Target, a bacterial ABM domain-containing protein: MILVTGSAIARQDSIDEVRRLSLEHVQRSRAEPGCISHAVHVDCENPLKFVFIEQWADRAALLAHFAVPASRGFARALQALVSEPTTLEVYDAARMTGL

Starting binder, a nanobody (VHH) numbered sequentially along its chain: QVQLQESGGGSVQAGGSLRLSCVASGSNFSIIFMDWYRQAPGKQRELVAGIVGTTFTSYGDFVKGRFTISRDNAKNTVYLQMDSLKPEDTAVYYCAALVVDGRGLSEIYWGHGTQVTVSS

Predicted starting complex, target first:
């Protein structure tokens, strides 16, 4: 299972557009093959910070997601709306059992 | 930081072929996806092709099988093979990439562009 975390810090004048594009992106992604979950959140301590948490069945599902034209379009559009570089971190992960 | 450099542009007659290259250079980075765009004078920049990894490719509708994008993992190089060129393919071709560094910071980088001219 692949765990992905990302973040985007919107400029104050871009909050509504970042929210709109982010919701469209995650909602579309949930229908993609191998998407276990894809959600966007606002940081309680920074209302400009959008946090993405994603789970994908395998590496191929994640790469196919990056190849979707709308997903690449979202990444490009987001670059113009943020006040600092976005983050993207990818982990090979497994749900722990027996805790 | 990362730099993208296009090459392989030039002049060719209609029906001809060109191979564009985009070389990414820098330290401690990964390319998430790479795209080729083009822009003709007075027109908007448009997506030509994109690649993720070595096998996930996409193309603009106008390509109609004439262009092929590929990636050489060993050289951090992405290619655009352009066959059956038409005068309407005349444009500056740009590569762009979403890059992640060793700190997890992600950013879109653009090359300077390479001119493609197709004469009838």
């Amino acid at each position: 299972m692949i765990l992905v975390t990302g973040s985007a810090i919107a400029r104050q004048d871009s909050i509504d557009e970042v929210r709109r594009l982010s919701l469209e992106h995650v909602q579309r992604s949930r229908a993609e093959p191998g998407c276990i979950s894809h959600a966007v959140h606002v940081d309680c301590e920074n209302p400009l910070k959008f946090v993405f948490i994603e789970q994908w069945a395998d590496r191929a599902a994640l790469l196919a997601h990056f190849a979707v034209p709308a997903s690449r379009g979202f990444a490009r559009a987001l670059q113009a709306l943020v006040s600092e570089p976005t983050t993207l971190e990818v982990y090979d992960a497994a749900r722990m059992t027996g805790l | 930081q990362v730099q993208l450099q296009e090459s392989g542009g030039g002049s060719v007659q209609a029906g001809g072929s060109l191979r564009l290259s985009c070389v990414a250079s820098g330290s401690n980075f990964s390319i998430i996806f790479m795209d080729w765009y083009r822009q003709a004078p007075g027109k908007q920049r448009e997506l030509v092709a994109g690649i993720v990894g070595t096998t996930f490719t996409s193309y603009g509708d106008f390509v109609k099988g004439r262009f092929t994008i590929s990636r050489d993992n060993a050289k951090n190089t992405v290619y655009l093979q352009m066959d059956s060129l038409k005068p309407e393919d005349t444009a500056v071709y740009y590569c762009a990439a979403l890059v992640v560094d060793g700190r997890g910071l992600s950013e879109i980088y653009w090359g300077h562009g390479t001119q493609v001219t197709v004469s009838s």

The site comprised a helical face from Arg59 to Gln79 and a loop-to-strand segment from Pro85 to Glu89. Every residue cited from 59 to 89 is the target's, and all others are the binder's. All structures and effects here are model predictions, untested by experiment. Each mutant was compared with its parent sequence, the best design up to that point.

## Mutant 1: D35T, G50A, S106G

Asp35 in CDR1 formed salt bridges with the target's Arg72 and Arg76, Gly50 in CDR2 grazed Arg72, and Ser106 in CDR3 hydrogen-bonded to Thr86 through backbone and side chain. Predicted binding by the mutant trailed far behind the parent's. No reliable pose emerged. Losing a charge and a hydroxyl together may have undermined two anchors.

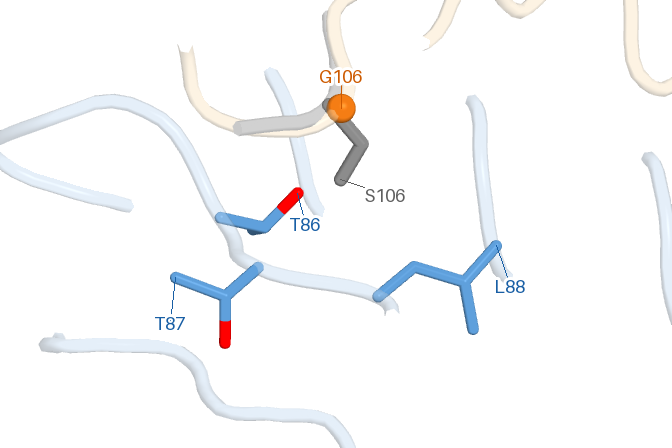
S106G laid onto the parent's pose near Thr86, Thr87 and Leu88, with the old side chain gray, the new orange and target residues blue. Throughout, dashed lines are the polar contacts of just the one model drawn; the text goes by what most predictions agree on, which may be fewer bonds.

## Mutant 2: I32V, L98P

Ile32 in CDR1 rested against Phe66 and Leu88, while Leu98 in CDR3 brushed Ala75. The modelled interface after these substitutions was much less stable. The binder could not be placed confidently. Proline may have distorted the base of CDR3, though its effect was not isolated.

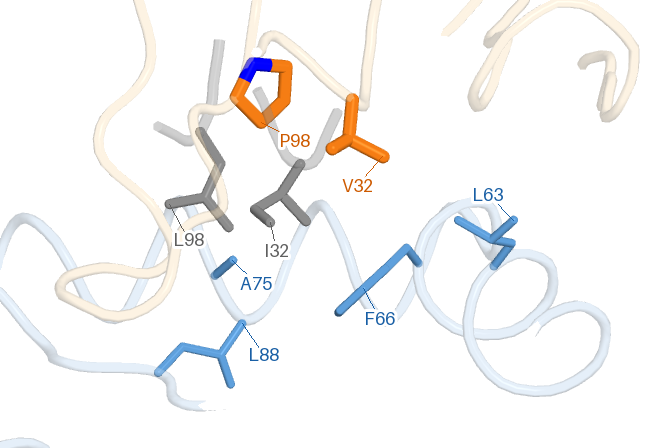
I32V and L98P with Leu63, Phe66, Ala75 and Leu88.

## Mutant 3: F33N, L105D

Phe33 in CDR1 lay against Arg72 and Ala75, and Leu105 in CDR3 lightly touched Pro85 through Thr87. Against the parent, this pair was predicted to lose on binding. Asn33 only skimmed Phe66 and Arg72, Asp105 contacted Pro85, and Asp35 lost its bridge to Arg76. Removing the aromatic ring plausibly loosened the packing beside the arginines, but Asp105 may have contributed.

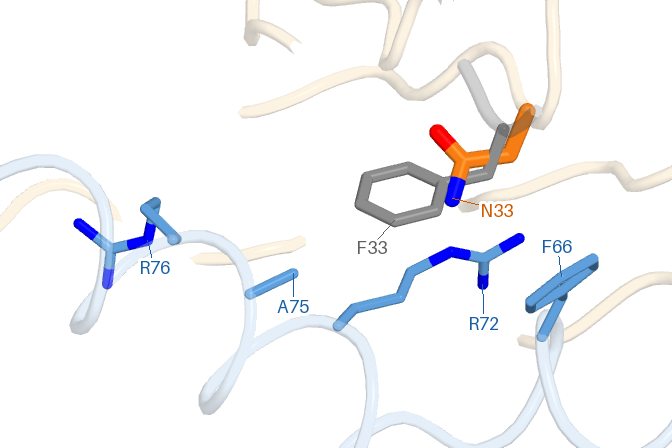
F33N with Phe66, Arg72, Ala75 and Arg76.

## Mutant 4: G53E

Gly53 in CDR2 had no persistent contact with the target. Computationally, the binder carrying G53E bound more favorably than the parent. Glu53 formed a salt bridge with Arg59 and packed against Leu63, so its length apparently supplied both a charge pair and nonpolar contact. G53E was carried forward.

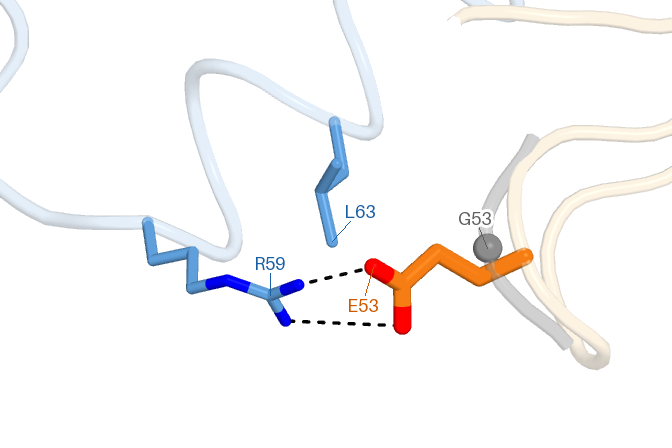
G53E with Arg59 and Leu63.

## Mutant 5: S106T

Ser106 held Thr86 through several hydrogen bonds. With S106T, the prediction was weaker binding than the parent's. Thr106 kept most of those bonds and reached Leu88, but one backbone bond disappeared, as did the contact between the binder's Val100 and Leu88. The added methyl group may have displaced existing packing.

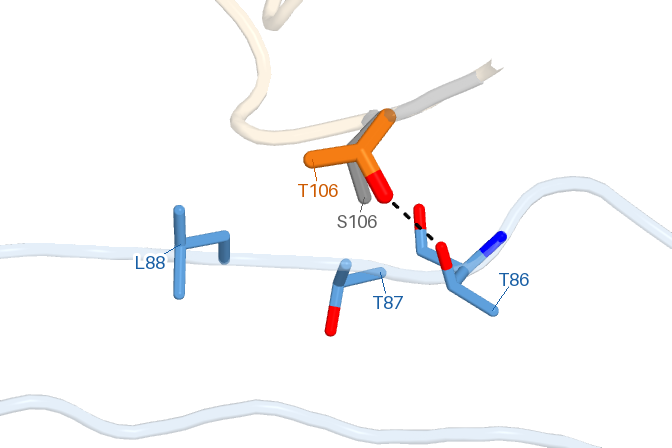
S106T with Thr86, Thr87 and Leu88.

## Mutant 6: S106G

The same serine, bonded to Thr86, was replaced by glycine. Predicted binding fell far short of the parent's. The backbone bonds survived, but the side-chain bonds vanished, along with one between the binder's Ser58 and Arg72. Glycine's flexibility probably compounded the loss by loosening the pairing with the target. This substitution alone could account for mutant 1.

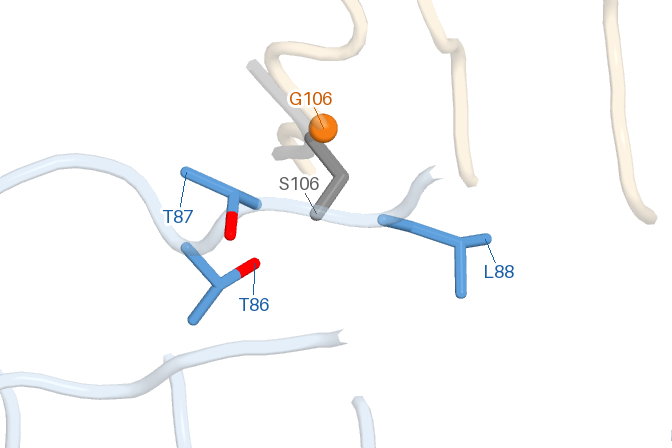
S106G with Thr86, Thr87 and Leu88.

## Mutant 7: F33W, S106T

Phe33 contacted Arg72 and Ala75, and Ser106 was paired with Thr86. The interface after both substitutions was predicted to be less stable. Trp33 retained only Arg72, and Thr106 again took over Leu88 from Val100. The result resembled S106T alone, suggesting that the larger ring offered no compensation.

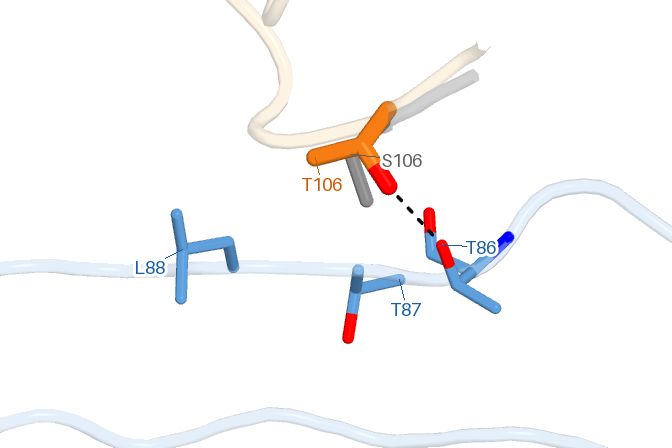
S106T with Thr86, Thr87 and Leu88.

## Mutant 8: L98Q, S106T

Leu98 had marginal contact with Ala75, and Ser106 bonded to Thr86. Against the parent, the combination likely tied on predicted binding, and it was not adopted. Gln98 still only grazed Ala75. Thr106 kept two bonds to Thr86 and packed against Thr87 and Leu88, while Val100 lost Leu88. Comparison with mutant 5 suggested that L98Q offset the threonine's cost, though Gln98's own contacts did not explain how.

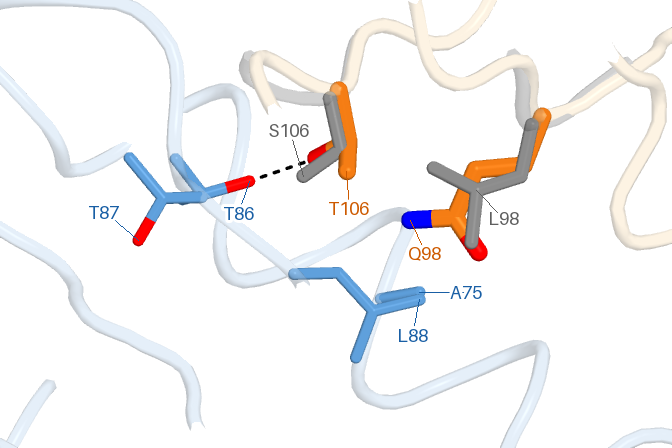
S106T and L98Q with Ala75, Thr86, Thr87 and Leu88.

## Mutant 9: L105M, I108L

Leu105 skimmed Pro85 through Thr87. Ile108 in CDR3 packed against Ala75, Arg76 and Gln79, and its backbone hydrogen-bonded to Gln79. Computationally, the mutant bound less favorably than the parent. Met105 settled against Pro85 and Thr87, but Leu108 lost Ala75, and the Ser58 bond to Arg72 broke. Isoleucine's branching may have suited this helix better, although the substitutions were not separated.

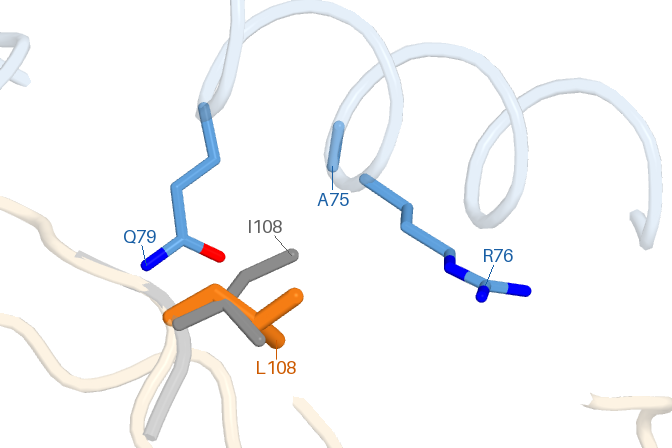
I108L with Ala75, Arg76 and Gln79.

## Mutant 10: I32P, I108S

Ile32 covered Phe66 and Leu88, and Ile108 covered Ala75, Arg76 and Gln79. This mutant was expected to bind much more weakly than the parent. Pro32 made no lasting contact, while Ser108 hydrogen-bonded to Arg76 and still touched Gln79. Packing shifted across CDR1 and CDR2, with gains and losses that suggested a reseated binder. One new hydrogen bond apparently could not replace two hydrophobic anchors.

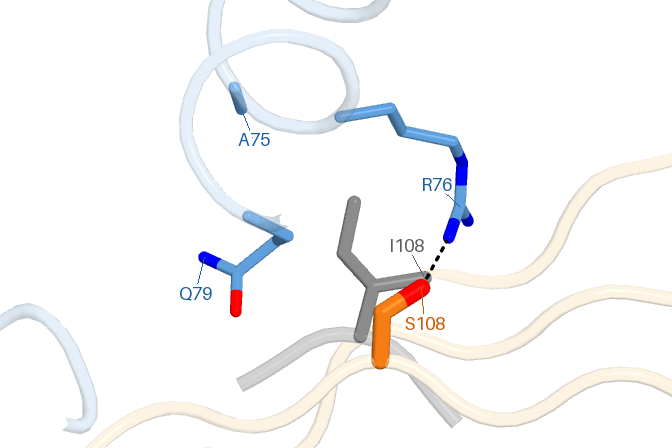
I108S with Ala75, Arg76 and Gln79.

## Mutant 11: F33W

Phe33 sat against Arg72 and Ala75. Predicted binding by the F33W mutant resembled the parent's, and the parent was retained. Trp33 packed only against Arg72, and Ser58 lost its bond to that residue. Either aromatic ring seemed adequate against the arginine's long side chain.

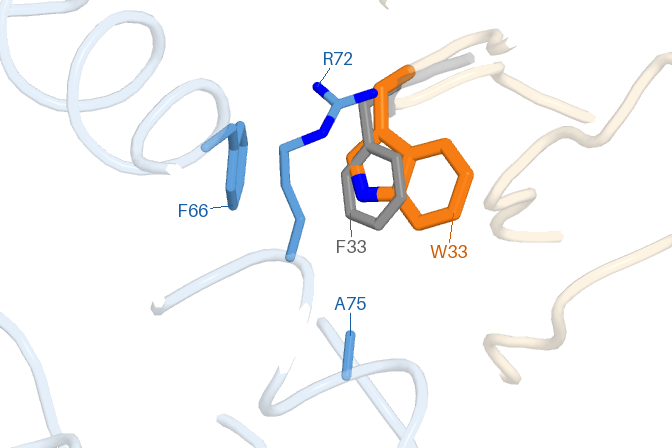
F33W with Phe66, Arg72 and Ala75.

## Mutant 12: D35E, L98Q, S106T

In this parent, Asp35 bridged only Arg72, Leu98 brushed Ala75, and Ser106 bonded to Thr86. The modelled interface after the three substitutions was more stable. Glu35 bridged both Arg72 and Arg76 and also packed against Arg72. Gln98 and Thr106 behaved as in mutant 8, while Phe33 lost Ala75 and Val100 lost Leu88. Because mutant 8 had tied, the gain pointed to D35E, whose extra methylene plausibly brought both arginines within reach. All three were carried forward.

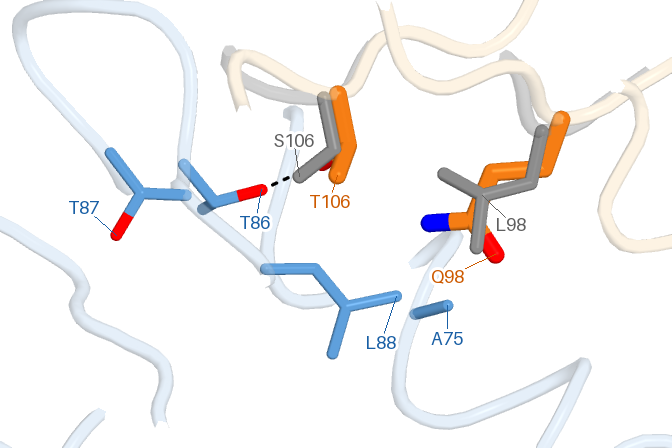
S106T and L98Q with Ala75, Thr86, Thr87 and Leu88.

## Mutant 13: R103I, T106S, E107G

In CDR3, Arg103 grazed Glu89, Thr106 engaged Thr86 through Leu88, and Glu107 grazed Gln79. Against the parent, the mutant was predicted to lose heavily on binding. It had no dependable pose. Serine had served at 106 before, so a changed loop shape or charge from the other two substitutions seemed the likelier cause.

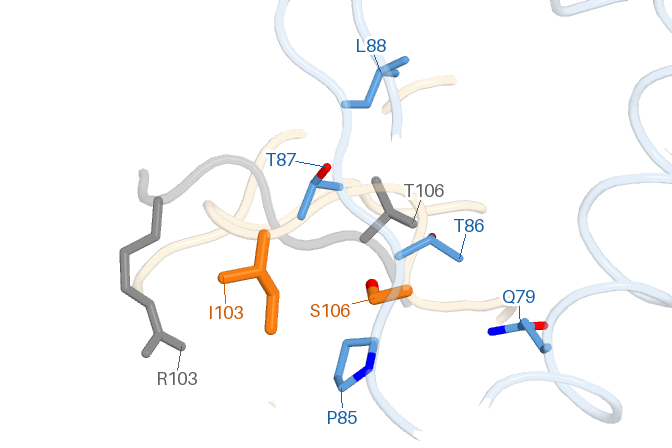
T106S and R103I with Gln79 and Pro85 through Leu88.

## Mutant 14: G104F

Gly104 in CDR3 shared a backbone hydrogen bond with Leu88. Computationally, the binder carrying G104F bound less well than the parent. Phe104 packed against Pro85 and Thr87, but the backbone bond was gone. Despite some new contacts elsewhere, Ile32 lost Phe66 and Leu88, and Glu35 lost Arg76. The bulky ring probably pushed CDR3 off the strand and shifted the binder.

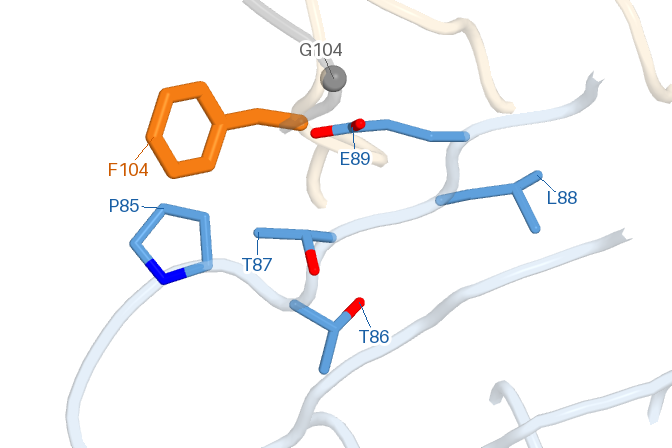
G104F with Pro85 through Glu89.

## Mutant 15: F33W

Phe33 now contacted only Arg72. The F33W mutant and the parent were predicted to bind about equally, so Phe33 stayed. Trp33 made the same contact, and its extra surface apparently found nothing more to cover.

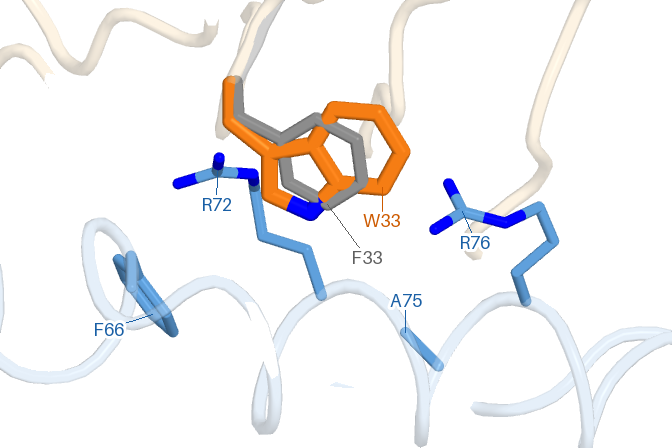
F33W with Phe66, Arg72, Ala75 and Arg76.

## Mutant 16: I32V, F33W, T106S

Ile32 touched Phe66 and Leu88, Phe33 touched Arg72, and Thr106 engaged Thr86 through Leu88. Predicted binding was close to the parent's, and none of the substitutions was kept. Val32 held only Phe66, Trp33 held Arg72, and Ser106 bonded to Thr86 through its backbone alone. Val100 regained Leu88 and Glu107 reached Pro85, perhaps compensating. Valine's tolerance here further implicated L98P in mutant 2.

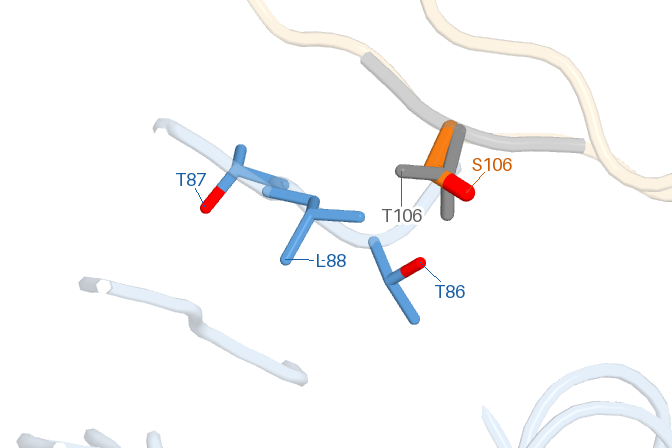
T106S with Thr86, Thr87 and Leu88.

## Mutant 17: M34E, F56Y

Met34 in CDR1 had no regular target contact, and Phe56 in CDR2 lay across Leu63, Ala64 and Ala67. The interface after these substitutions was computed to be more stable. Tyr56 kept that packing and added a hydrogen bond to the backbone of Ala60, while Phe33 regained Ala75. Glu34 still made no steady contact. The new hydroxyl offered a plausible explanation, but an indirect effect of M34E could not be excluded. Both were carried forward.

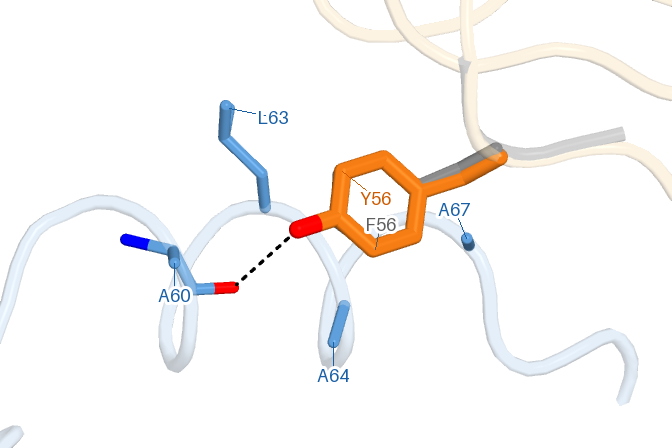
F56Y with Ala60, Leu63, Ala64 and Ala67.

## Mutant 18: Y56V, T106Y, E107T

Tyr56 engaged Ala60, Leu63, Ala64 and Ala67, Thr106 engaged Thr86 through Leu88, and Glu107 brushed Gln79. Against the parent, the mutant lost on predicted binding by a wide margin. Val56 had no stable contact, and Thr107 only skimmed Gln79 and Pro85. Tyr106 kept the backbone pairing and added Ala75 but lost the side-chain bond to Thr86. Thr57 and Val100 gained packing, while Phe33, Glu35 and Ser58 each lost a contact. Valine was probably too short to cover the helix, though the other substitutions may have shared the cost.

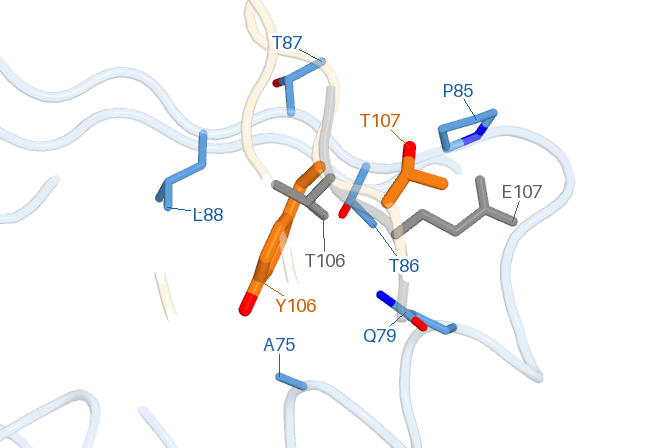
T106Y and E107T with Ala75, Gln79 and Pro85 through Leu88.

## The resulting design

Mutant 17 was the best overall, combining M34E, D35E, G53E, F56Y, L98Q and S106T. It had a confidently modelled interface and far better predicted binding than the starting nanobody.

Final sequence: QVQLQESGGGSVQAGGSLRLSCVASGSNFSIIFEEWYRQAPGKQRELVAGIVETTYTSYGDFVKGRFTISRDNAKNTVYLQMDSLKPEDTAVYYCAAQVVDGRGLTEIYWGHGTQVTVSS

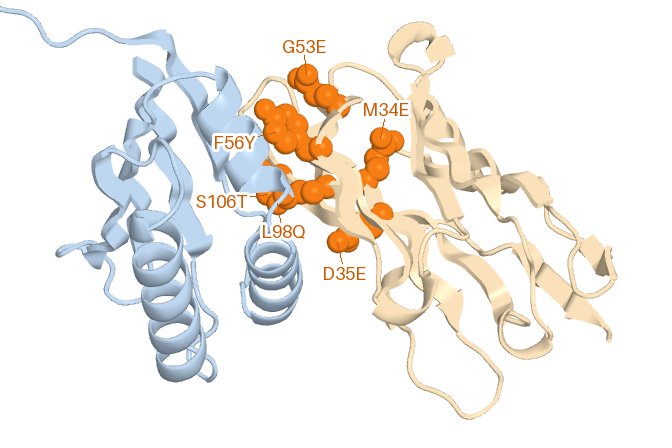
The final complex, with the target pale blue, the binder pale orange and side chains that differ from the start as orange spheres.

## What the target wants

The predictions favored long acidic side chains facing the target's arginines: Glu53 for Arg59, and Glu35 for Arg72 and Arg76, supported by hydrogen bonds from Ser58 and framework Tyr37. They also favored hydrophobic cover on the helices, with an aromatic ring at 33, tyrosine at 56 beside Val52, isoleucine or valine at 32, and isoleucine at 108.

Along Thr86 to Leu88, the models preferred backbone pairing, with glycine at 104 and serine or threonine at 106, the threonine accompanied by Gln98. They disfavored bulk at 104 and glycine at 106. Proline at 32 or 98, and small replacements at 33, 56 or 108, also looked worth avoiding, although those appeared only in combinations.